# A minibinder on the helix and strand surface of DNA damage-inducible protein I

The binder covers a largely hydrophobic surface of DNA damage-inducible protein I, where helices meet β-strands, with charged and polar residues around the rim. It is an 80-residue minibinder whose third helix lies along this surface, while its N-terminal loop and first two helices touch the edges. All structures and binding effects here are computed, so they may not hold in an experiment.

Target sequence: MRIEVTIAKTSPLPAGAIDALAGELSRRIQYAFPDNESHVSVRYASANNLSVIGATKEDKQRISEILQETWESADDWFVSE

Starting binder: SSSSSFRISFREVEEIMEEVMEEAEEEGLSEEEAEEIFRRRVMERLEKEASPDDRPLIALVIILAVLYFLLKMEDEEEEN

Modelled complex:
């Protein structure tokens, strides 16, 4: 399973956010799919995009729930100063 | 520390998403147009509830909500 995220350069995130997002998504994905090898990448590009490769429809539904859980807990895992 | 229990509820994001997806379907909006409308509405909700110290979190939450929206739009296209 491969999850490739691009974030539009016109909407830059605070310093360290790209790495923090990649790490948190990787941890949550590995927790949800412990029997699967998963790879998450997050980078800047010209547009926002999410590409999920090697995932079933049920896997994509779980990933959408993980995205929701991630933003609802952002103040827990992302600390900015 | 000024970190707060700042959260946009899943229900608020889902409501916005459903509205925007319906509008896009009815009006024939492109995915790009629908994404921009969605992002703007989410941003407005977050700015209304956010403290000044939550600005970096707002950017992050908006991006996560946009990724959620894009994933759901793909599911709709696959069923057609």
């Amino acid at each position: 399973m491969r999850i490739e995220v691009t974030i539009a350069k016109t909407s830059p995130l605070p310093a360290g956010a790209i790495d923090a997002l990649a790490g948190e998504l990787s941890r949550r994905i590995q927790y949800a799919f412990p029997d699967n090898e998963s790879h998450v990448s997050v980078r800047y590009a010209s547009a926002n995009n999410l590409s999920v490769i090697g995932a079933t429809k049920e896997d994509k539904q779980r990933i959408s729930e993980i995205l929701q859980e991630t933003w609802e807990s952002a103040d827990d895992w992302f600390v900015s100063e | 520390s000024s970190s707060s229990s700042f959260r946009i509820s899943f229900r608020e994001v889902e409501e916005i998403m459903e509205e925007v997806m319906e509008e896009a379907e009815e009006e024939g909006l492109s995915e790009e147009e629908a994404e921009e409308i969605f992002r703007r509405r989410v941003m407005e909700r977050l700015e209304k509830e956010a403290s000044p110290d939550d600005r970096p979190l707002i950017a992050l939450v908006i991006i996560l909500a946009v990724l959620y929206f894009l994933l759901k739009m793909e599911d709709e296209e696959e069923e057609n």

Mutations are always in the binder, and each trial is built on and compared with the best design so far.

## The N-terminal loop and the length of helix 3

Trial 1 makes Arg7→Lys and Phe10→Lys, and predicted affinity increases. Both positions keep their hydrogen bonds to the target's Glu72. Lys10 still rests against target Gln68 but gives up the phenylalanine's contact with target Trp71, while binder Ile8 gains a backbone hydrogen bond to that tryptophan. An aromatic ring seems unnecessary at this polar edge, and both lysines are carried forward.

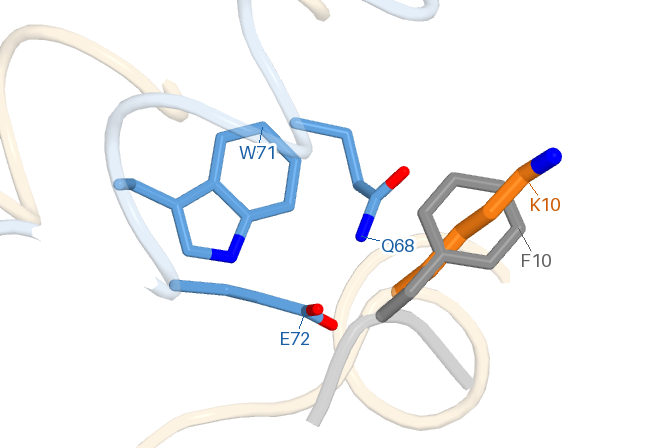
Phe10→Lys beside target Gln68, Trp71 and Glu72, with the old side chain gray, the new one orange and target residues blue. Each close-up shows one of several predicted models, with close polar atoms joined by dashes; the discussion ignores those that don't recur across predictions.

Trial 2 combines Ile63→Gln with Asp75→Leu, and predicted affinity is higher again. Gln63 lies against the target's Ile7 and Leu13, as the isoleucine did. Asp75 only grazed target Lys60, whereas Leu75 packs against the target's Lys57, Lys60 and Gln61. Lysine has a long hydrocarbon stem that leucine can cover, which may outweigh the lost hydrogen bond from binder Lys72 to target Gln61. Both mutations stay.

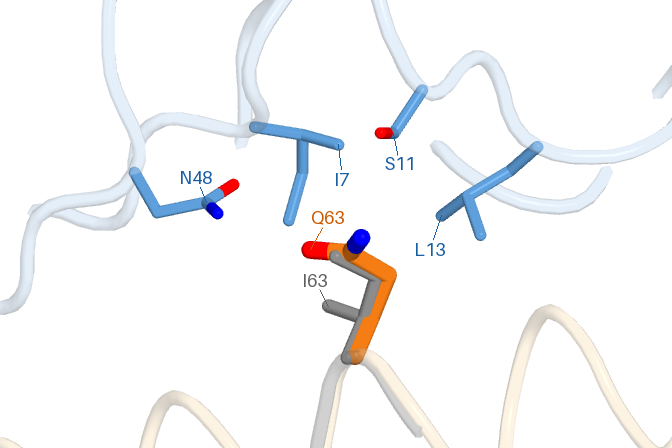
Ile63→Gln with target Ile7, Ser11, Leu13 and Asn48.

With Ser4→Pro and Val61→Gln, trial 3 is superior by the score. Position 4 has no lasting target contact as either residue, and Gln61 takes over the valine's packing on target Trp71. Binder Leu60 gains target Leu13, although binder Lys7 loses its hydrogen bond to target Glu72. Proline may stiffen the loop, but the contacts offer no clear explanation. This becomes the best design so far.

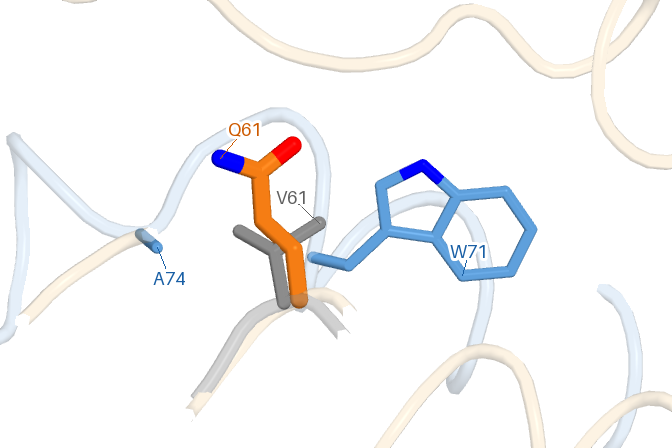
Val61→Gln next to target Trp71 and Ala74.

## The central face of helix 3

In trial 4, Ser9→Lys and Leu71→Tyr make predicted affinity decrease sharply. Binder Leu71 sits among the target's Leu50, Lys60, Ile63 and Ser64, between a strand and a helix. Tyrosine keeps these partners, reaches target Val52 and hydrogen-bonds to the backbone of target Lys60. However, the salt bridge from binder Glu74 to that lysine disappears, and Lys9 loses the serine's faint contact with target Trp71 and Glu72. The ring may be too large for the site, and neither mutation is kept.

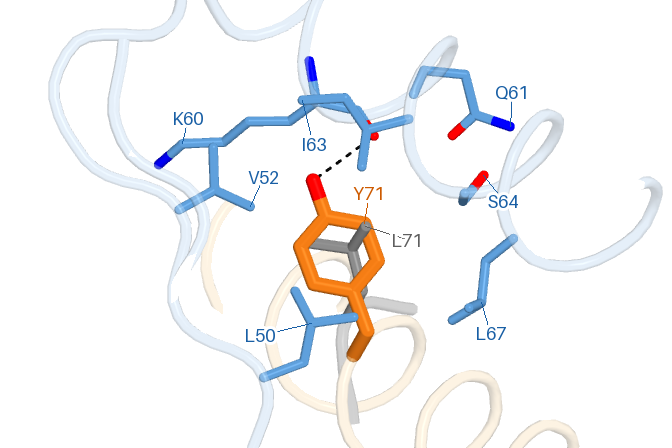
Leu71→Tyr among target Leu50, Val52, Lys60, Ile63 and Ser64.

Trial 5, Leu64→Phe with Leu71→Trp, also gives much lower predicted affinity. Binder Leu64 packs against the target's Leu21, Thr70 and Trp71, and phenylalanine extends this to Leu67 and Trp77. The new tryptophan reaches target Val52 and Leu67 and hydrogen-bonds to target Ser64. Meanwhile binder Tyr68 loses target Trp71, and binder Lys10 loses its backbone hydrogen bond. The added bulk may be shifting the binder away from its other partners, and the pair is dropped.

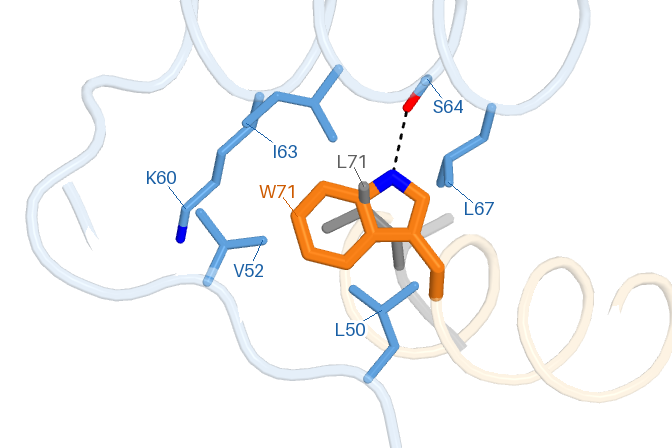
Leu71→Trp with target Leu50, Val52, Lys60, Ile63, Ser64 and Leu67.

Gln61→Arg, Gln63→Ile and Leu64→Ile make up trial 6, which is inferior by the score. Arg61 adds a salt bridge to target Asp75 and a hydrogen bond to the backbone of target Trp71. Ile63 keeps the glutamine's packing partners, and Ile64 adds target Leu67 and Trp77. Against that, the binder's Lys7, Ile8 and Leu60 each lose packing. The cost cannot be assigned to one mutation, and all three are discarded.

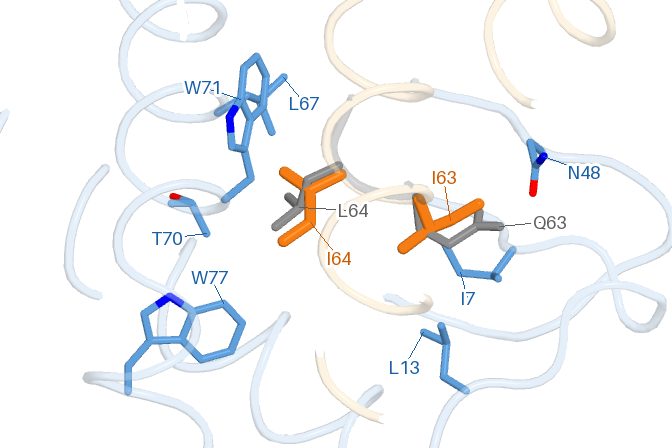
Leu64→Ile and Gln63→Ile with target Ile7, Leu13, Asn48, Leu67, Thr70, Trp71 and Trp77.

## The rim of the interface

Predicted affinity decreases in trial 7, with Glu35→Pro and Ala65→Gln. Glu35, on helix 2, hydrogen-bonds to the target's Asn48. Proline cannot replace that bond and tends to disturb helices. Gln65 packs on target Trp71, which alanine scarcely reached, but binder Ile8 loses both its packing and its hydrogen bond there, perhaps through crowding. The best design so far is unchanged.

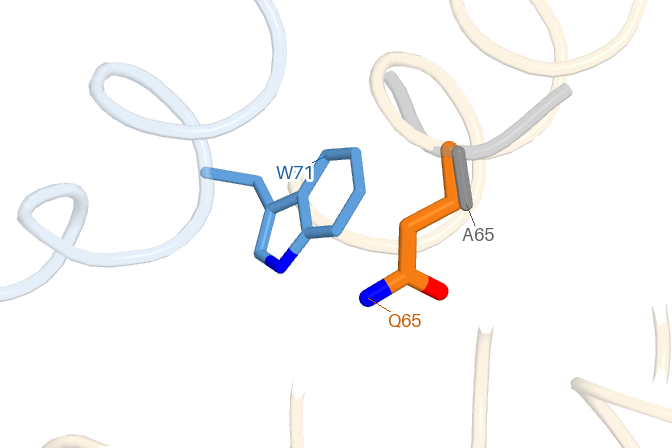
Ala65→Gln beside target Trp71.

Trial 8 brings Ser5→Pro, Pro56→Ala and Glu76→Ile, and predicted affinity increases. Pro5 settles against the target's Asp75, which serine only brushed. Ala56 keeps target Pro14 but lets go of Ser80, and position 76 has no stable target contact before or after. A more rigid loop with better packing is a plausible reason, though no mutation is tested alone. All three are carried forward.

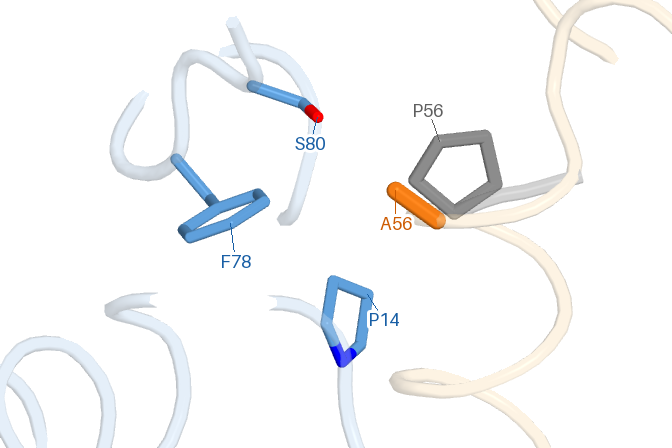
Pro56→Ala near target Pro14, Phe78 and Ser80.

Trial 9 tries Lys7→Asn and Lys10→Gln, with lower predicted affinity as the result. By now binder Lys7 forms a salt bridge with target Asp75, and asparagine trades it for a hydrogen bond to the backbone of target Glu72. Gln10 keeps the lysine's contacts, but binder Pro5 and Ile8 lose packing. Positive charge probably suits this acidic stretch of the target, and the lysines remain.

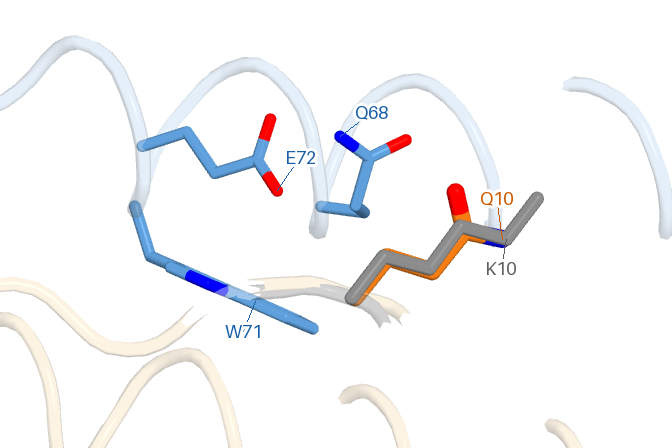
Lys10→Gln with target Gln68, Trp71 and Glu72.

## Helix 3 and its flanking contacts

Trial 10, Leu71→Phe plus Glu79→Ser, is inferior by the score. Phenylalanine adds target Val52 to the leucine's partners, and Ser79 hydrogen-bonds to target Lys57, which the glutamate hardly touched. As with tyrosine, though, binder Glu74 loses its salt bridge to target Lys60 and binder Leu70 loses target Asn49. The ring may again be displacing its neighbors, and the pair is set aside.

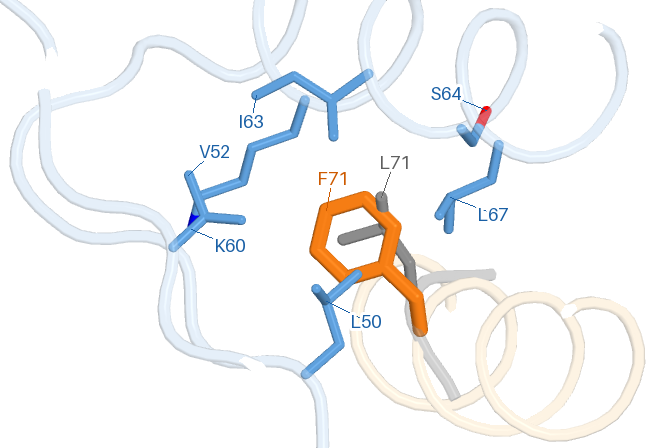
Leu71→Phe among target Leu50, Val52, Lys60, Ile63 and Ser64.

Glu35→Ala and Leu71→Glu lower predicted affinity in trial 11. Ala35 cannot make the hydrogen bond to target Asn48, and Glu71 retains only target Leu50 from the leucine's partners. A carboxylate is costly to bury and is probably a poor match for this mostly nonpolar site. Neither mutation is retained.

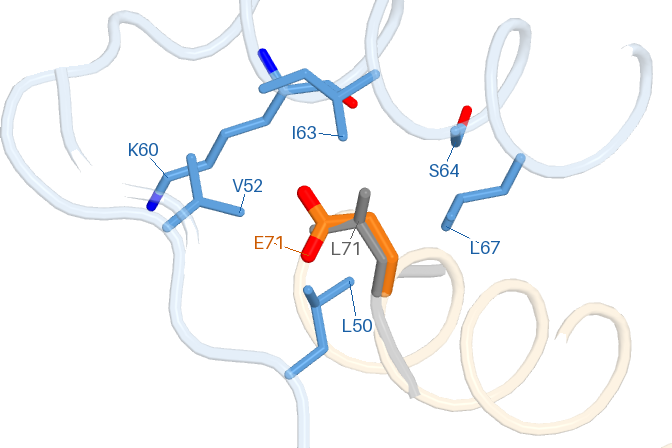
Leu71→Glu with target Leu50, Lys60, Ile63 and Ser64.

For trial 12, Ile62→Ala and Leu64→Ile, predicted affinity is lower. Position 62 makes no persistent target contact either way, although it could matter to the binder's own fold. Ile64 again adds target Leu67 and Trp77, while binder Pro5 loses its packing and binder Lys10 its backbone hydrogen bond. Isoleucine branches close to the backbone and may fit this helical position less well than leucine. Both mutations are dropped.

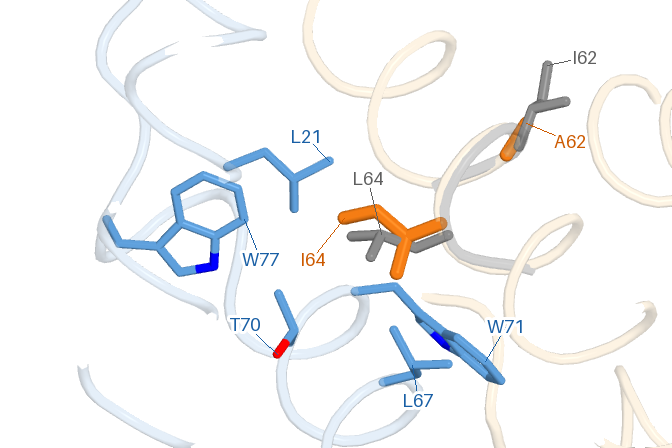
Leu64→Ile and Ile62→Ala with target Leu21, Leu67, Thr70, Trp71 and Trp77.

Trial 13 makes Leu57→Ser and Leu64→Ala, and predicted affinity decreases by a large margin. Leu57 packed on the target's Ala74 and Asp75, whereas serine only skims Ala74. Ala64 keeps target Trp71 but no longer reaches Leu21 or Thr70. The smaller side chains likely leave hydrophobic surface poorly filled, so both leucines stay.

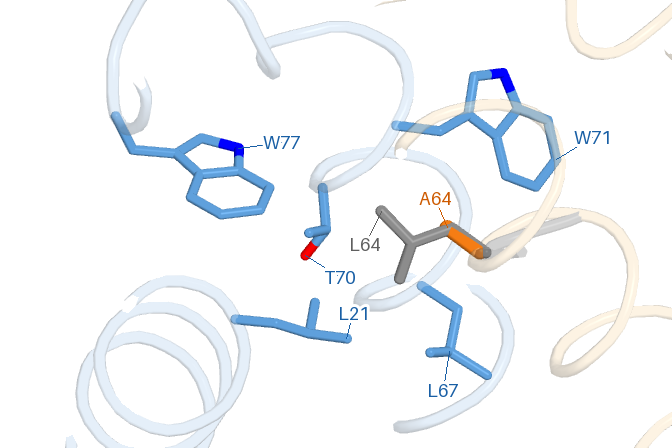
Leu64→Ala with target Leu21, Leu67, Thr70, Trp71 and Trp77.

## Helices 1 and 2 and the C-terminal end

With Lys10→Ala and Glu35→Asp, trial 14 is far inferior by the score. Ala10 preserves the contacts with target Gln68 and Glu72 but removes a positive charge. Asp35 keeps the glutamate's charge yet loses the bond to target Asn48, presumably because it is shorter. Binder Leu60 also loses target Leu13. These changes do not fully account for so large a drop, and neither mutation is kept.

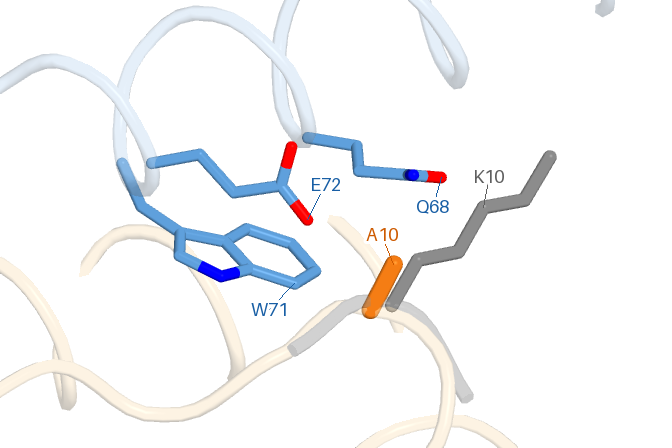
Lys10→Ala beside target Gln68, Trp71 and Glu72.

Trial 15 pairs Leu71→Phe with Glu79→Arg, and predicted affinity is much lower. Phe71 again reaches target Val52, while the binder's Ile8, Leu67 and Tyr68 each lose some packing. Like the glutamate, Arg79 makes only glancing contact with target Lys57. This design differs from trial 10 only at position 79 and fares worse, which suggests that a positive charge is unwelcome near the target's lysines. It is discarded.

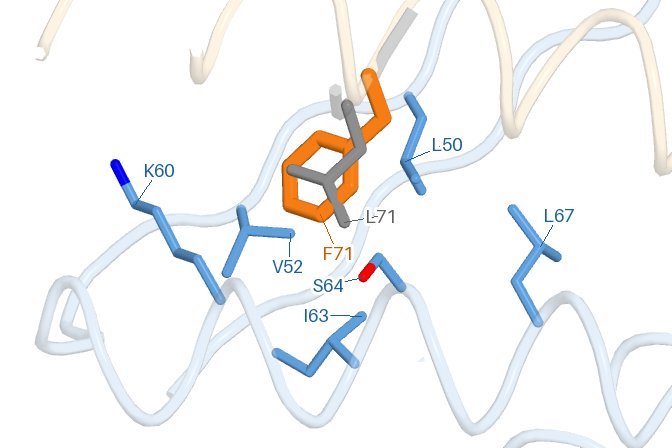
Leu71→Phe with target Leu50, Val52, Lys60, Ile63, Ser64 and Leu67.

In trial 16, Val13→Leu and Glu79→Ser bring a large decrease in predicted affinity. Leu13 packs on target Trp71 as valine did, and Ser79 again hydrogen-bonds to target Lys57. However, binder Ile8 and Lys10 lose their backbone hydrogen bonds, and binder Pro5 comes off target Asp75. The longer leucine may push this segment away, though the loss of negative charge at position 79 could contribute. The pair is not adopted.

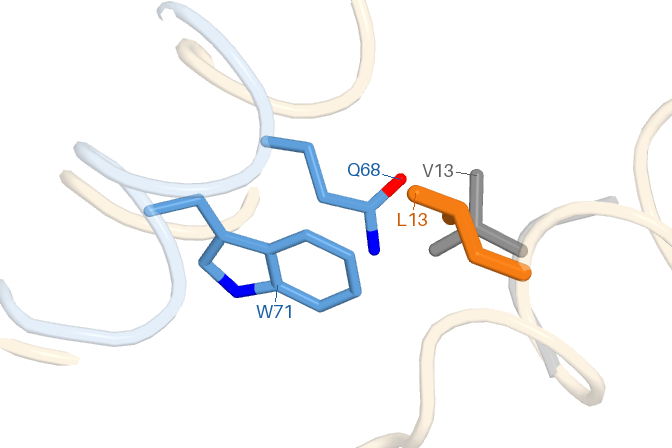
Val13→Leu next to target Gln68 and Trp71.

## What this surface asks of a binder

The best design overall comes from trial 8 and includes the mutations of trials 1, 2 and 3. Its predicted affinity is far higher than that of the starting binder, and its interface is modelled with confidence.

Final binder: SSSPPFKISKREVEEIMEEVMEEAEEEGLSEEEAEEIFRRRVMERLEKEASPDDRALIALQIQLAVLYFLLKMELIEEEN

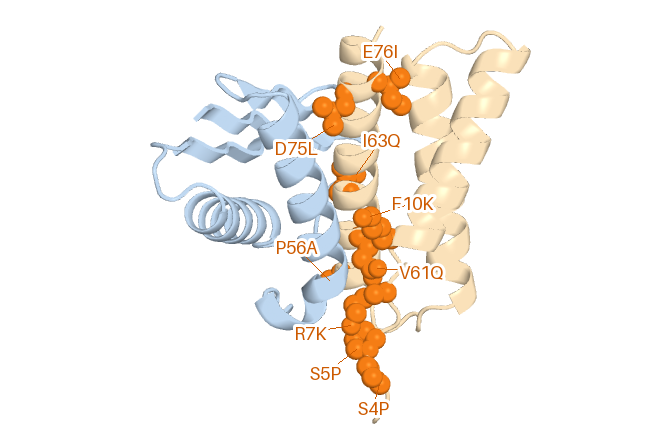
The final complex, with the target pale blue, the binder pale orange and side chains that differ from the start shown as orange spheres.

The predictions favor a helix with a leucine-rich face, using binder positions 57, 60, 64, 67, 70, 71 and 75. Leucine looks best suited to position 64, against the target's Leu21, Thr70 and Trp71, and to position 71, against its Leu50 and Ile63. Every replacement tried at these two positions belongs to a design with lower predicted affinity, although each comes with other mutations.

Target Trp71 is the other focus, surrounded by the binder's Ile8, Val13, Gln61 and Tyr68. Nearby, the predictions favor a proline-containing loop and lysines at binder positions 7 and 10, facing the acidic stretch of target Glu72 and Asp75. They also favor glutamate at binder position 35 to reach target Asn48, where binder Gln63 also hydrogen-bonds. An acidic C-terminal end appears to suit target Lys57 and Lys60, the latter forming salt bridges with binder Glu74 and Glu78.

The predictions argue against aromatic rings at binder positions 64 and 71, isoleucine at 64, shrinking 57 and 64 together, and charge at 71. They also discourage arginine at 79 and extra bulk at 13 or 65. A larger side chain often touches more of this target while the design scores worse, so judge each new contact alongside what its neighbors lose.